Engineer: The target is a Roadblock/LAMTOR2 domain-containing protein from Chloroherpeton thalassium, possibly just one domain of it. The site spans parts of its helices, strands and loops.

The target sequence is: MLKNFSEAIALLDAHPSVTGVLLLDTEGLILGSSLSNQERSELLAPTYLSLMIDIYKHMNALDEIANQVCLVQSKQLVLIQPIYDIILVVYTEKKELDELQSKIKAAVSILKAIAQPEF

The starting 65-residue minibinder is: MIRFKVKNESEFLKFKRVALKQYYKLAKKSGKSAKKALKELKKVLRFVIRSIFSGKSISYEIPEN

Predicted starting complex, target first:
């Protein structure tokens, strides 16, 4: 059975701390979203992409891999994680993240199944 | 020509990857027209993913060279 973006988004959006989920590709195309404000999502997509590219580039120069970026903002946390050529963005409350990270791992597993390149 | 039938999200990502690879290959050769071609490619990609969300299947061909 084919997995879909909606399944991964719904898994995370059901978590009480999560206020939104955004999936992007490497060109900033929105692949899926739980956010009601489409215009704001379109505005912010290039920023998240640019941040991930810059961090990845700098970490790669140090022979390290960044698996997830957490932006601590005044009102929220924004967790950003690349999965092949998908970029997962999770908006969440400023709270303990241990249980949420477990849910993110499950969502990442779904997204990997969709995005994993063939031989 | 490389032909794609895109009916789901996994097939969309395969299509996108090949299409972008061809774009960057052509951009190396040509420079100027590559920027316009990228804008057009992004329009196509947006159309295809929106069509899949509405339950349609899209067939598309990508130049090889």
């Amino acid at each position: 059975m084919l997995k879909n973006f909606s399944e991964a988004i719904a898994l995370l959006d059901a978590h009480p701390s999560v206020t939104g989920v955004l999936l992007l590709d490497t060109e900033g195309l929105i692949l899926g979203s739980s956010l009601s404000n489409q215009e704001r999502s379109e505005l912010l997509a290039p920023t998240y992409l640019s941040l991930m590219i810059d961090i990845y580039k700098h970490m790669n120069a140090l022979d390290e891999i960044a698996n997830q970026v957490c932006l601590v903002q005044s009102k929220q946390l924004v967790l950003i994680q690349p999965i092949y050529d998908i970029i997962l963005v999770v908006y969440t409350e400023k709270k303990e993240l241990d249980e949420l990270q477990s849910k993110i791992k499950a969502a990442v597993s779904i997204l990997k199944a969709i995005a994993q390149p063939e031989f | 020509m490389i032909r794609f039938k895109v009916k789901n999200e996994s097939e969309f990502l395969k299509f996108k990857r090949v299409a972008l690879k061809q774009y960057y290959k052509l951009a190396k050769k040509s420079g100027k027209s590559a920027k316009k071609a990228l804008k057009e490619l992004k329009k196509v990609l947006r159309f295809v993913i929106r069509s899949i969300f509405s339950g349609k299947s899209i067939s598309y061909e990508i130049p090889e060279n």

Analyst: Every structure and binding change here is computed, not measured. Each trial mutates the baseline, the best binder so far.

Engineer: What does E9D+S10K do in the binder's first helix?

Analyst: It ranks far higher and becomes the baseline. The start has no reliable pose. Now Asp9 hydrogen-bonds to the target's backbone from Lys3 to Phe5, and Lys10 rests against target Ile114. A short carboxylate suits backbone amides, though either mutation could be responsible.

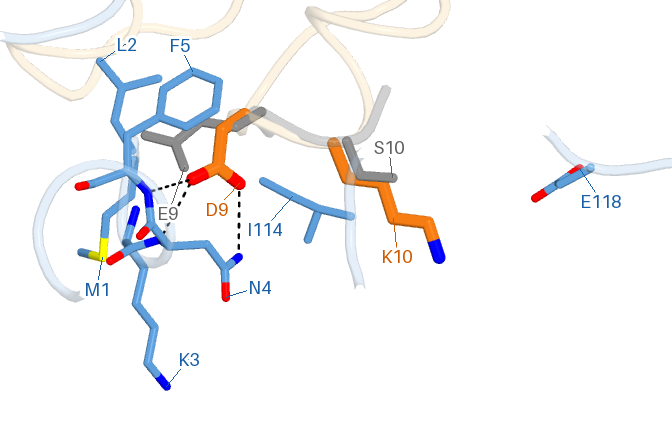
E9D+S10K near target Lys3, Asn4, Phe5 and Ile114, with old side chains gray, new ones orange and target residues blue. The close-ups each come from a single predicted structure, whose polar contacts are dashed; some don't hold up in repeat predictions, and the text doesn't count them.

Engineer: And N8D+F12L+K16Y+F53L?

Analyst: That is predicted to bind far worse, with no dependable pose. In the baseline, Phe12 covers target Leu29 and Leu31, Lys16 pairs with target Asp25 and Asp85, Phe53 meets target Leu2, and Asn8 only grazes the surface. Lost bulk and lost charge are both plausible causes.

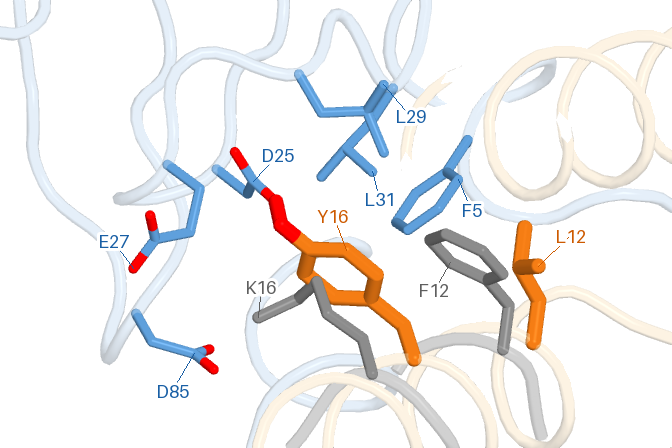
K16Y and F12L near target Asp25, Leu29, Leu31 and Asp85.

Engineer: What about F53Q alone, in the second helix?

Analyst: It is expected to help, and we keep it. Gln53 lies against target Leu2 just as phenylalanine does. The ring seems unnecessary, but the contacts don't explain the gain.

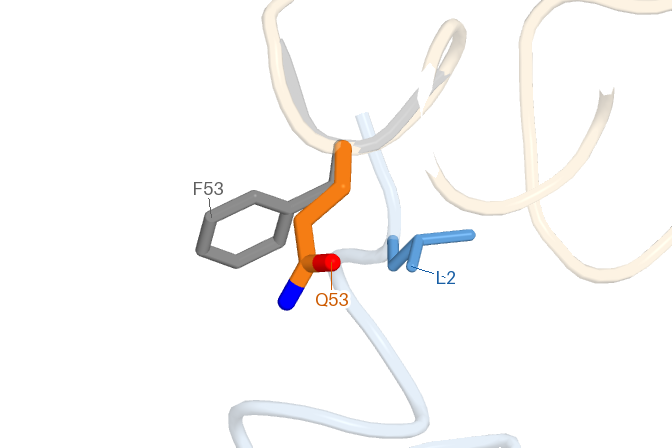
F53Q beside target Leu2.

Engineer: How does K16T+R46K fare?

Analyst: It ranks far lower, and the pose becomes uncertain. Threonine cannot replace Lys16's salt bridges to target Asp25 and Asp85, and leaving those acids without that partner may be costly. Replacing Arg46, which lies against target Leu29, could also contribute.

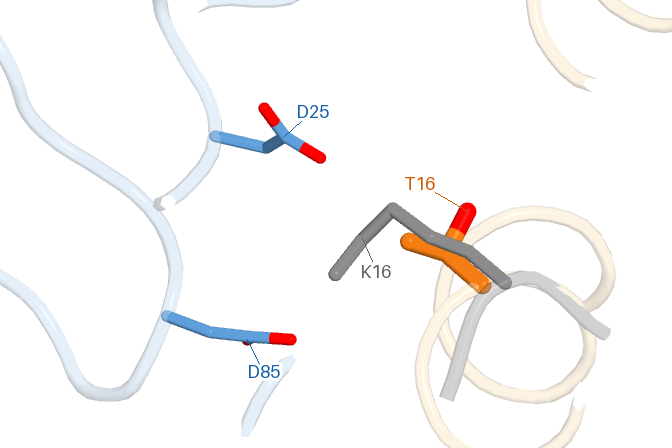
K16T overlaid on the earlier pose, near target Asp25 and Asp85.

Engineer: What comes of L20V+I49L+I52V?

Analyst: The trio is predicted to bind better and joins the baseline. Val20 keeps the contact with target Glu27. Leu49 stays on target Leu31 but leaves Leu2, and Val52 gives up target Met1 and Leu2. Binder Lys7 and Asp9 also lose contacts near that terminus, while Gln53 gains a hydrogen bond to target Leu31's backbone. The target's first few residues look dispensable.

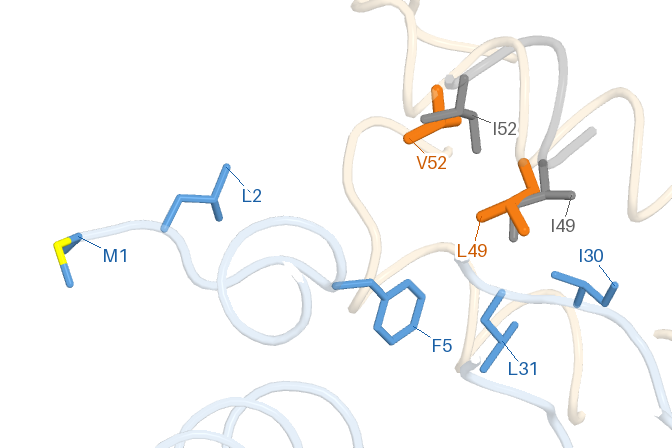
I49L and I52V near target Met1, Leu2 and Leu31.

Engineer: And V6M, in the binder's first strand?

Analyst: It ranks about the same, so the baseline stands. Neither side chain touches the target consistently. Binder Phe12 slips off target Leu31 and binder Lys42 stops packing against target Glu27, at no evident cost.

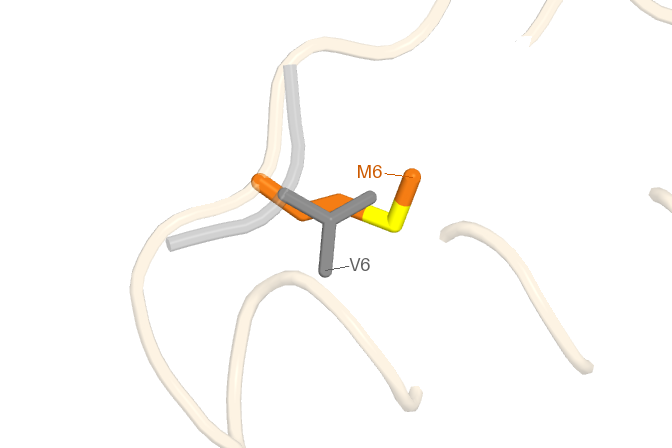
V6M, with no target residue close enough to draw.

Engineer: What happens with L13F+K42I?

Analyst: The pair is expected to hurt. Leu13 nestles among target Phe5, Leu31, Ile86, Ile114 and Ala115. Phe13 trades Ile114 for Asp85, and binder Phe12 loses target Leu31, perhaps through crowding. In the second helix, Ile42 cannot make lysine's hydrogen bond to target Glu27's backbone. Either could explain the drop.

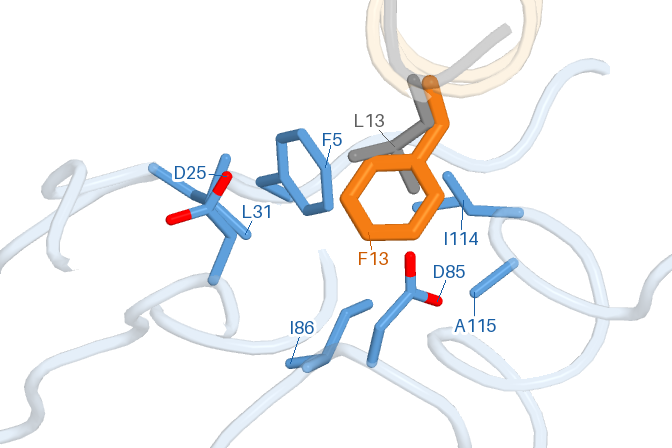
L13F among target Phe5, Leu31, Asp85, Ile86, Ile114 and Ala115.

Engineer: How about N8G+K14Q+L49K+R50E?

Analyst: This trial ranks much lower. Gln14 reduces a salt bridge with target Glu118 to a hydrogen bond. Lys49 brings a charge against target Ile30 and Leu31, probably a poorer match than leucine. Positions 8 and 50 make little or no contact, though the blame cannot be divided.

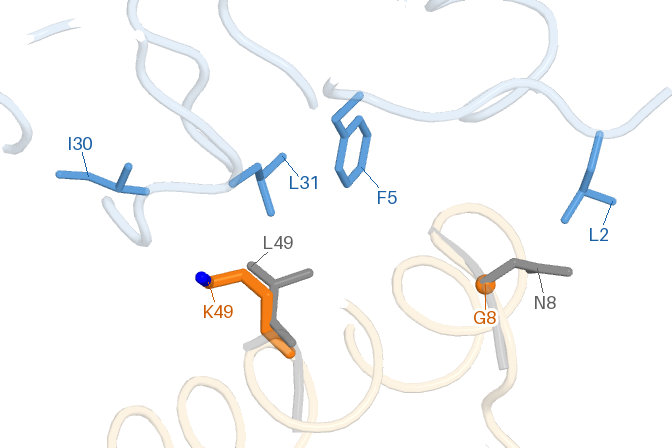
L49K and N8G with target Leu2, Phe5, Ile30 and Leu31.

Engineer: What does Y24K+K42R give?

Analyst: Predicted binding is essentially unchanged, and we keep neither. Lys24 only brushes target Glu27, losing tyrosine's hydrogen bond. Arg42 preserves the bond to that residue's backbone, suggesting another long, positive donor can serve.

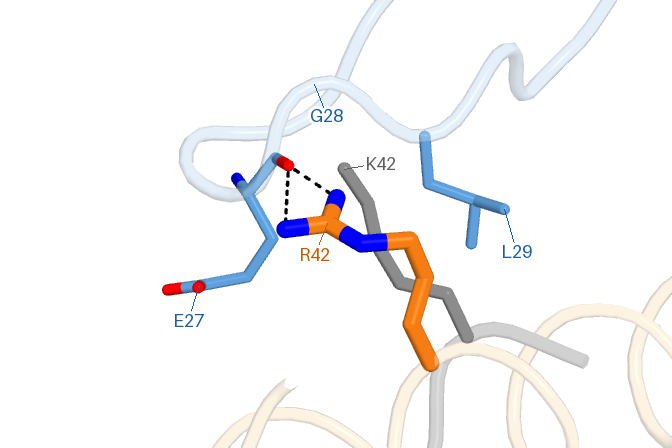
K42R beside target Glu27, Gly28 and Leu29.

Engineer: And L13M+L45M?

Analyst: It ranks level with the baseline, which stays. Met13 holds target Phe5, Leu31 and Ile86 but loses Ile114 and Ala115. Met45 replaces leucine against target Leu29. Both spots seem to tolerate a flexible hydrophobic substitute.

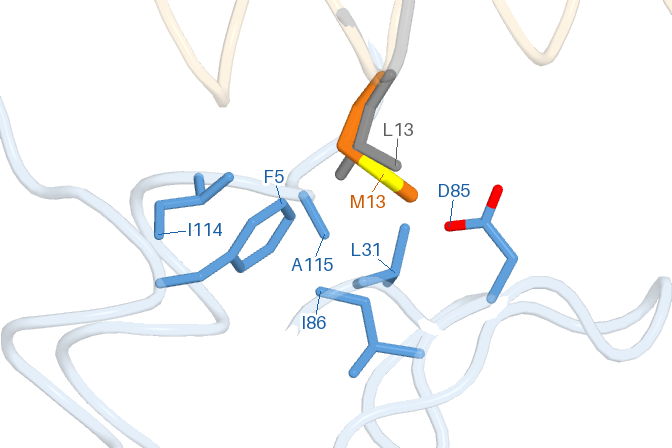
L13M among target Phe5, Leu31, Ile86, Ile114 and Ala115.

Engineer: What about L13Q?

Analyst: Predicted binding is far worse, and no convincing pose remains. This single mutation puts an amide where leucine meets the target's hydrophobic cluster. Similarly sized methionine is tolerated, so polarity is the likely problem.

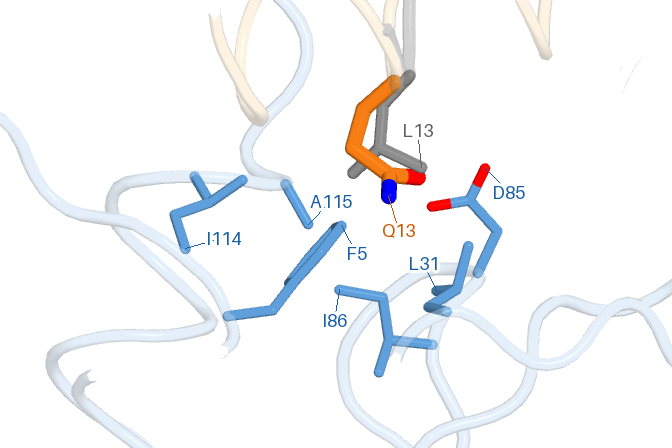
L13Q overlaid on the earlier pose, among target Phe5, Leu31, Ile86 and Ile114.

Engineer: How does Y24K+L45R turn out?

Analyst: It ranks higher and is carried forward. Arg45 keeps leucine's contact with target Leu29 and adds a salt bridge to target Asp25, while Lys24 loses tyrosine's bond to target Glu27. Binder Lys16 gives up its Asp25 bridge and hydrogen-bonds to target Thr26. Binder Lys42 moves from target Glu27 to Gly28's backbone and Leu29. Arginine's pairing of a greasy stem with a charged tip may explain the gain, though it isn't tested alone.

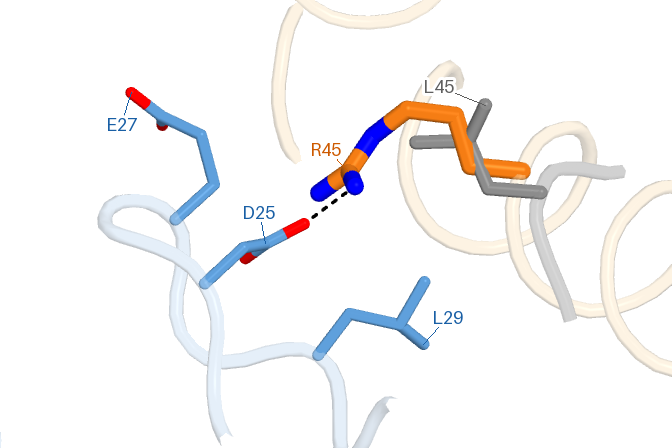
L45R near target Asp25, Glu27 and Leu29.

Engineer: What of F4M+K14R+K16S+S51K?

Analyst: These are expected to help, and all enter the baseline. Arg14 maintains the salt bridge to target Glu118, and binder Lys24 gains one to target Glu27. Ser16 gives up lysine's bonds to target Thr26 and Asp85, perhaps affordable now that Arg45 serves target Asp25. Positions 4 and 51 have no stable contact. No one mutation can take the credit.

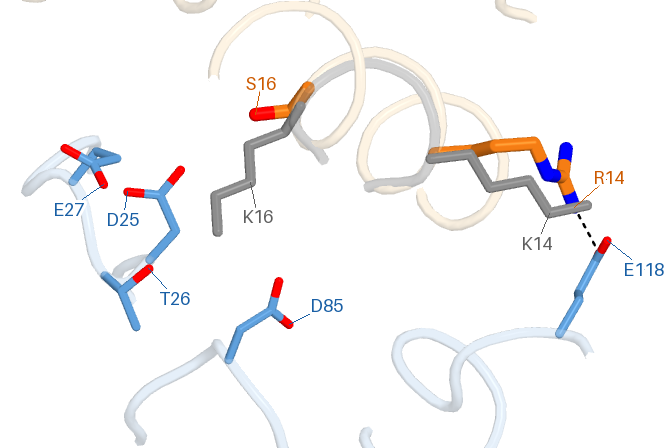
K16S and K14R near target Asp25, Thr26, Asp85 and Glu118.

Engineer: And V20E+L49I?

Analyst: That is predicted to bind worse. Glu20 loses valine's contact with target Glu27, possibly through repulsion, and binder Lys24's bridge to that acid disappears. Ile49 only skims target Leu31, where leucine sits snugly, so branching may matter too.

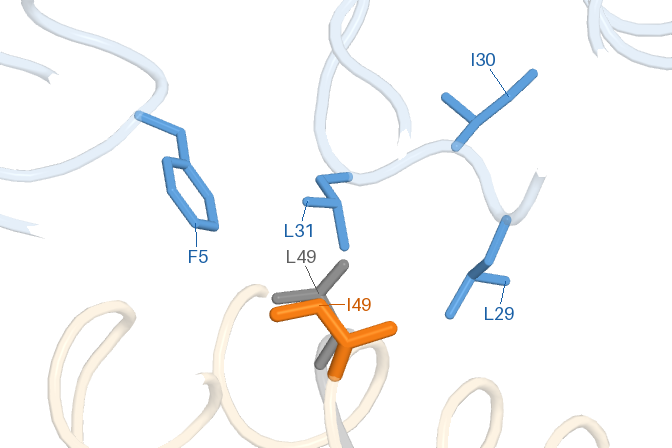
L49I near target Phe5, Leu29, Ile30 and Leu31.

Engineer: What does K24S+K42I do?

Analyst: It is expected to hurt badly, leaving no trustworthy pose. Serine cannot form Lys24's salt bridge to target Glu27, nor isoleucine Lys42's hydrogen bond to target Gly28's backbone. Two links to the same loop go at once.

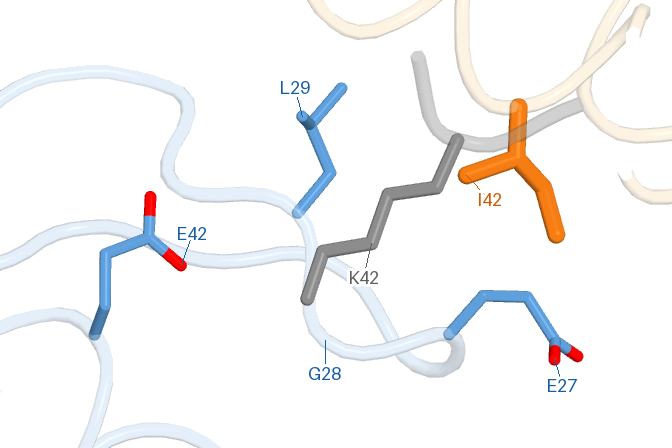
K42I overlaid on the earlier pose, near target Glu27, Gly28, Leu29 and Glu42.

Engineer: How about D9F+R45N?

Analyst: The variant ranks far lower and has no secure pose. A phenyl ring cannot take over Asp9's hydrogen bond to target Phe5's backbone. Asparagine lacks the charge and reach Arg45 brings to target Asp25 and Leu29. Either loss might suffice.

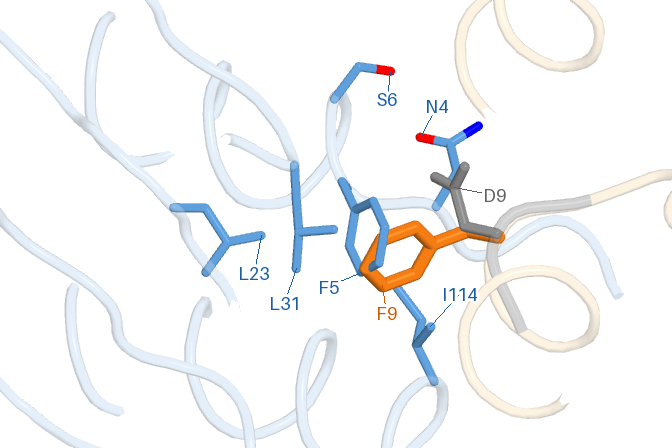
D9F overlaid on the earlier pose, near target Asn4, Phe5 and Ser6.

Engineer: And K42L by itself?

Analyst: It is predicted to bind far worse, with no reliable pose. Leucine could in principle pack against target Leu29, but its side chain cannot bond to target Gly28's backbone. That points to lysine's charged, hydrogen-bonding tip as the important part.

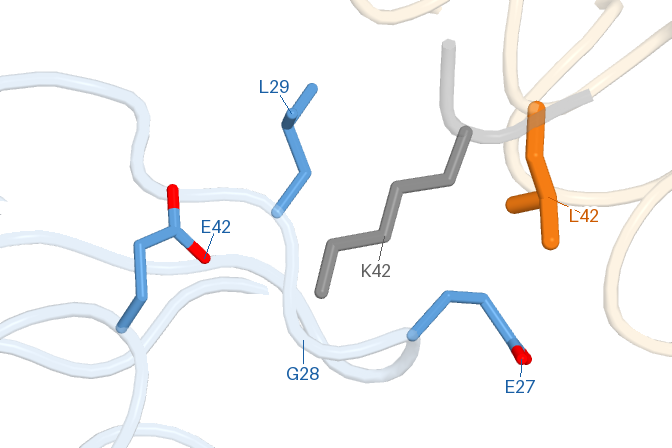
K42L overlaid on the earlier pose, near target Glu27, Gly28 and Leu29.

Engineer: What happens with D9E+Q53Y?

Analyst: It ranks far lower. Glu9 still touches target Asn4 and Phe5 but loses the backbone hydrogen bond, perhaps because it is one carbon longer. Tyr53 retains glutamine's bond to target Leu31's backbone, while binder Phe12 loses contact with Leu31. Position 9 is a suspect, but the added ring could also matter.

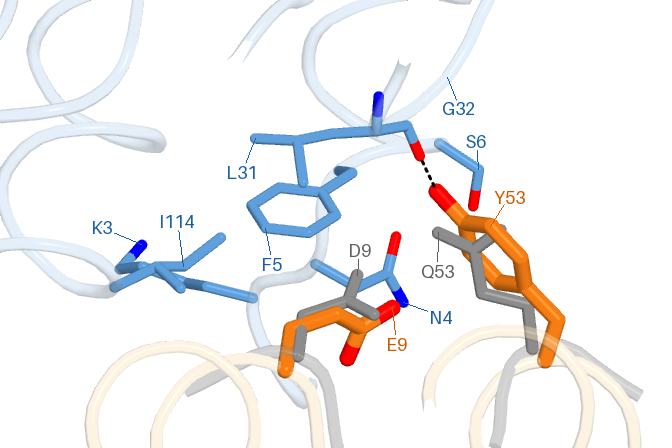
D9E+Q53Y near target Asn4, Phe5 and Leu31.

Engineer: Which design is best overall?

Analyst: The baseline reached with F4M+K14R+K16S+S51K. It ranks far above the start and has a confidently predicted interface.

Its sequence is: MIRMKVKNDKEFLRFSRVAVKQYKKLAKKSGKSAKKALKELKKVRRFVLRKVQSGKSISYEIPEN

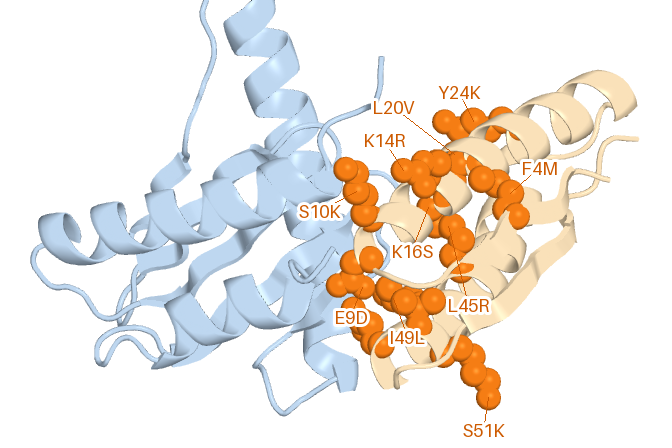
The final complex, with the target pale blue, the binder pale orange and side chains differing from the start as orange spheres.

Engineer: So what does this target want from a binder?

Analyst: The predictions favor a hydrophobic center with positive charges around it. Binder Leu13 sits against target Phe5, Ile86, Ile114 and Ala115, with Lys10 also on Ile114. Binder Phe12 and Leu49 cover target Leu29 and Leu31.

Around them, binder Arg14 pairs with target Glu118, Arg17 with Asp85, Lys24 with Glu27, Arg45 with Asp25, and Arg46 with Glu42. Backbone hydrogen bonds complete the interface: binder Asp9 to target Phe5, Lys42 to Gly28, and Gln53 to Leu31.

The clearest things to avoid are a polar residue at binder position 13 and a purely hydrophobic one at 42. With less certainty, since those mutations come in groups, the predictions disfavor a larger residue at 9, an acid at 20, a charge at 49, and removing a partner of the target's acids without supplying another.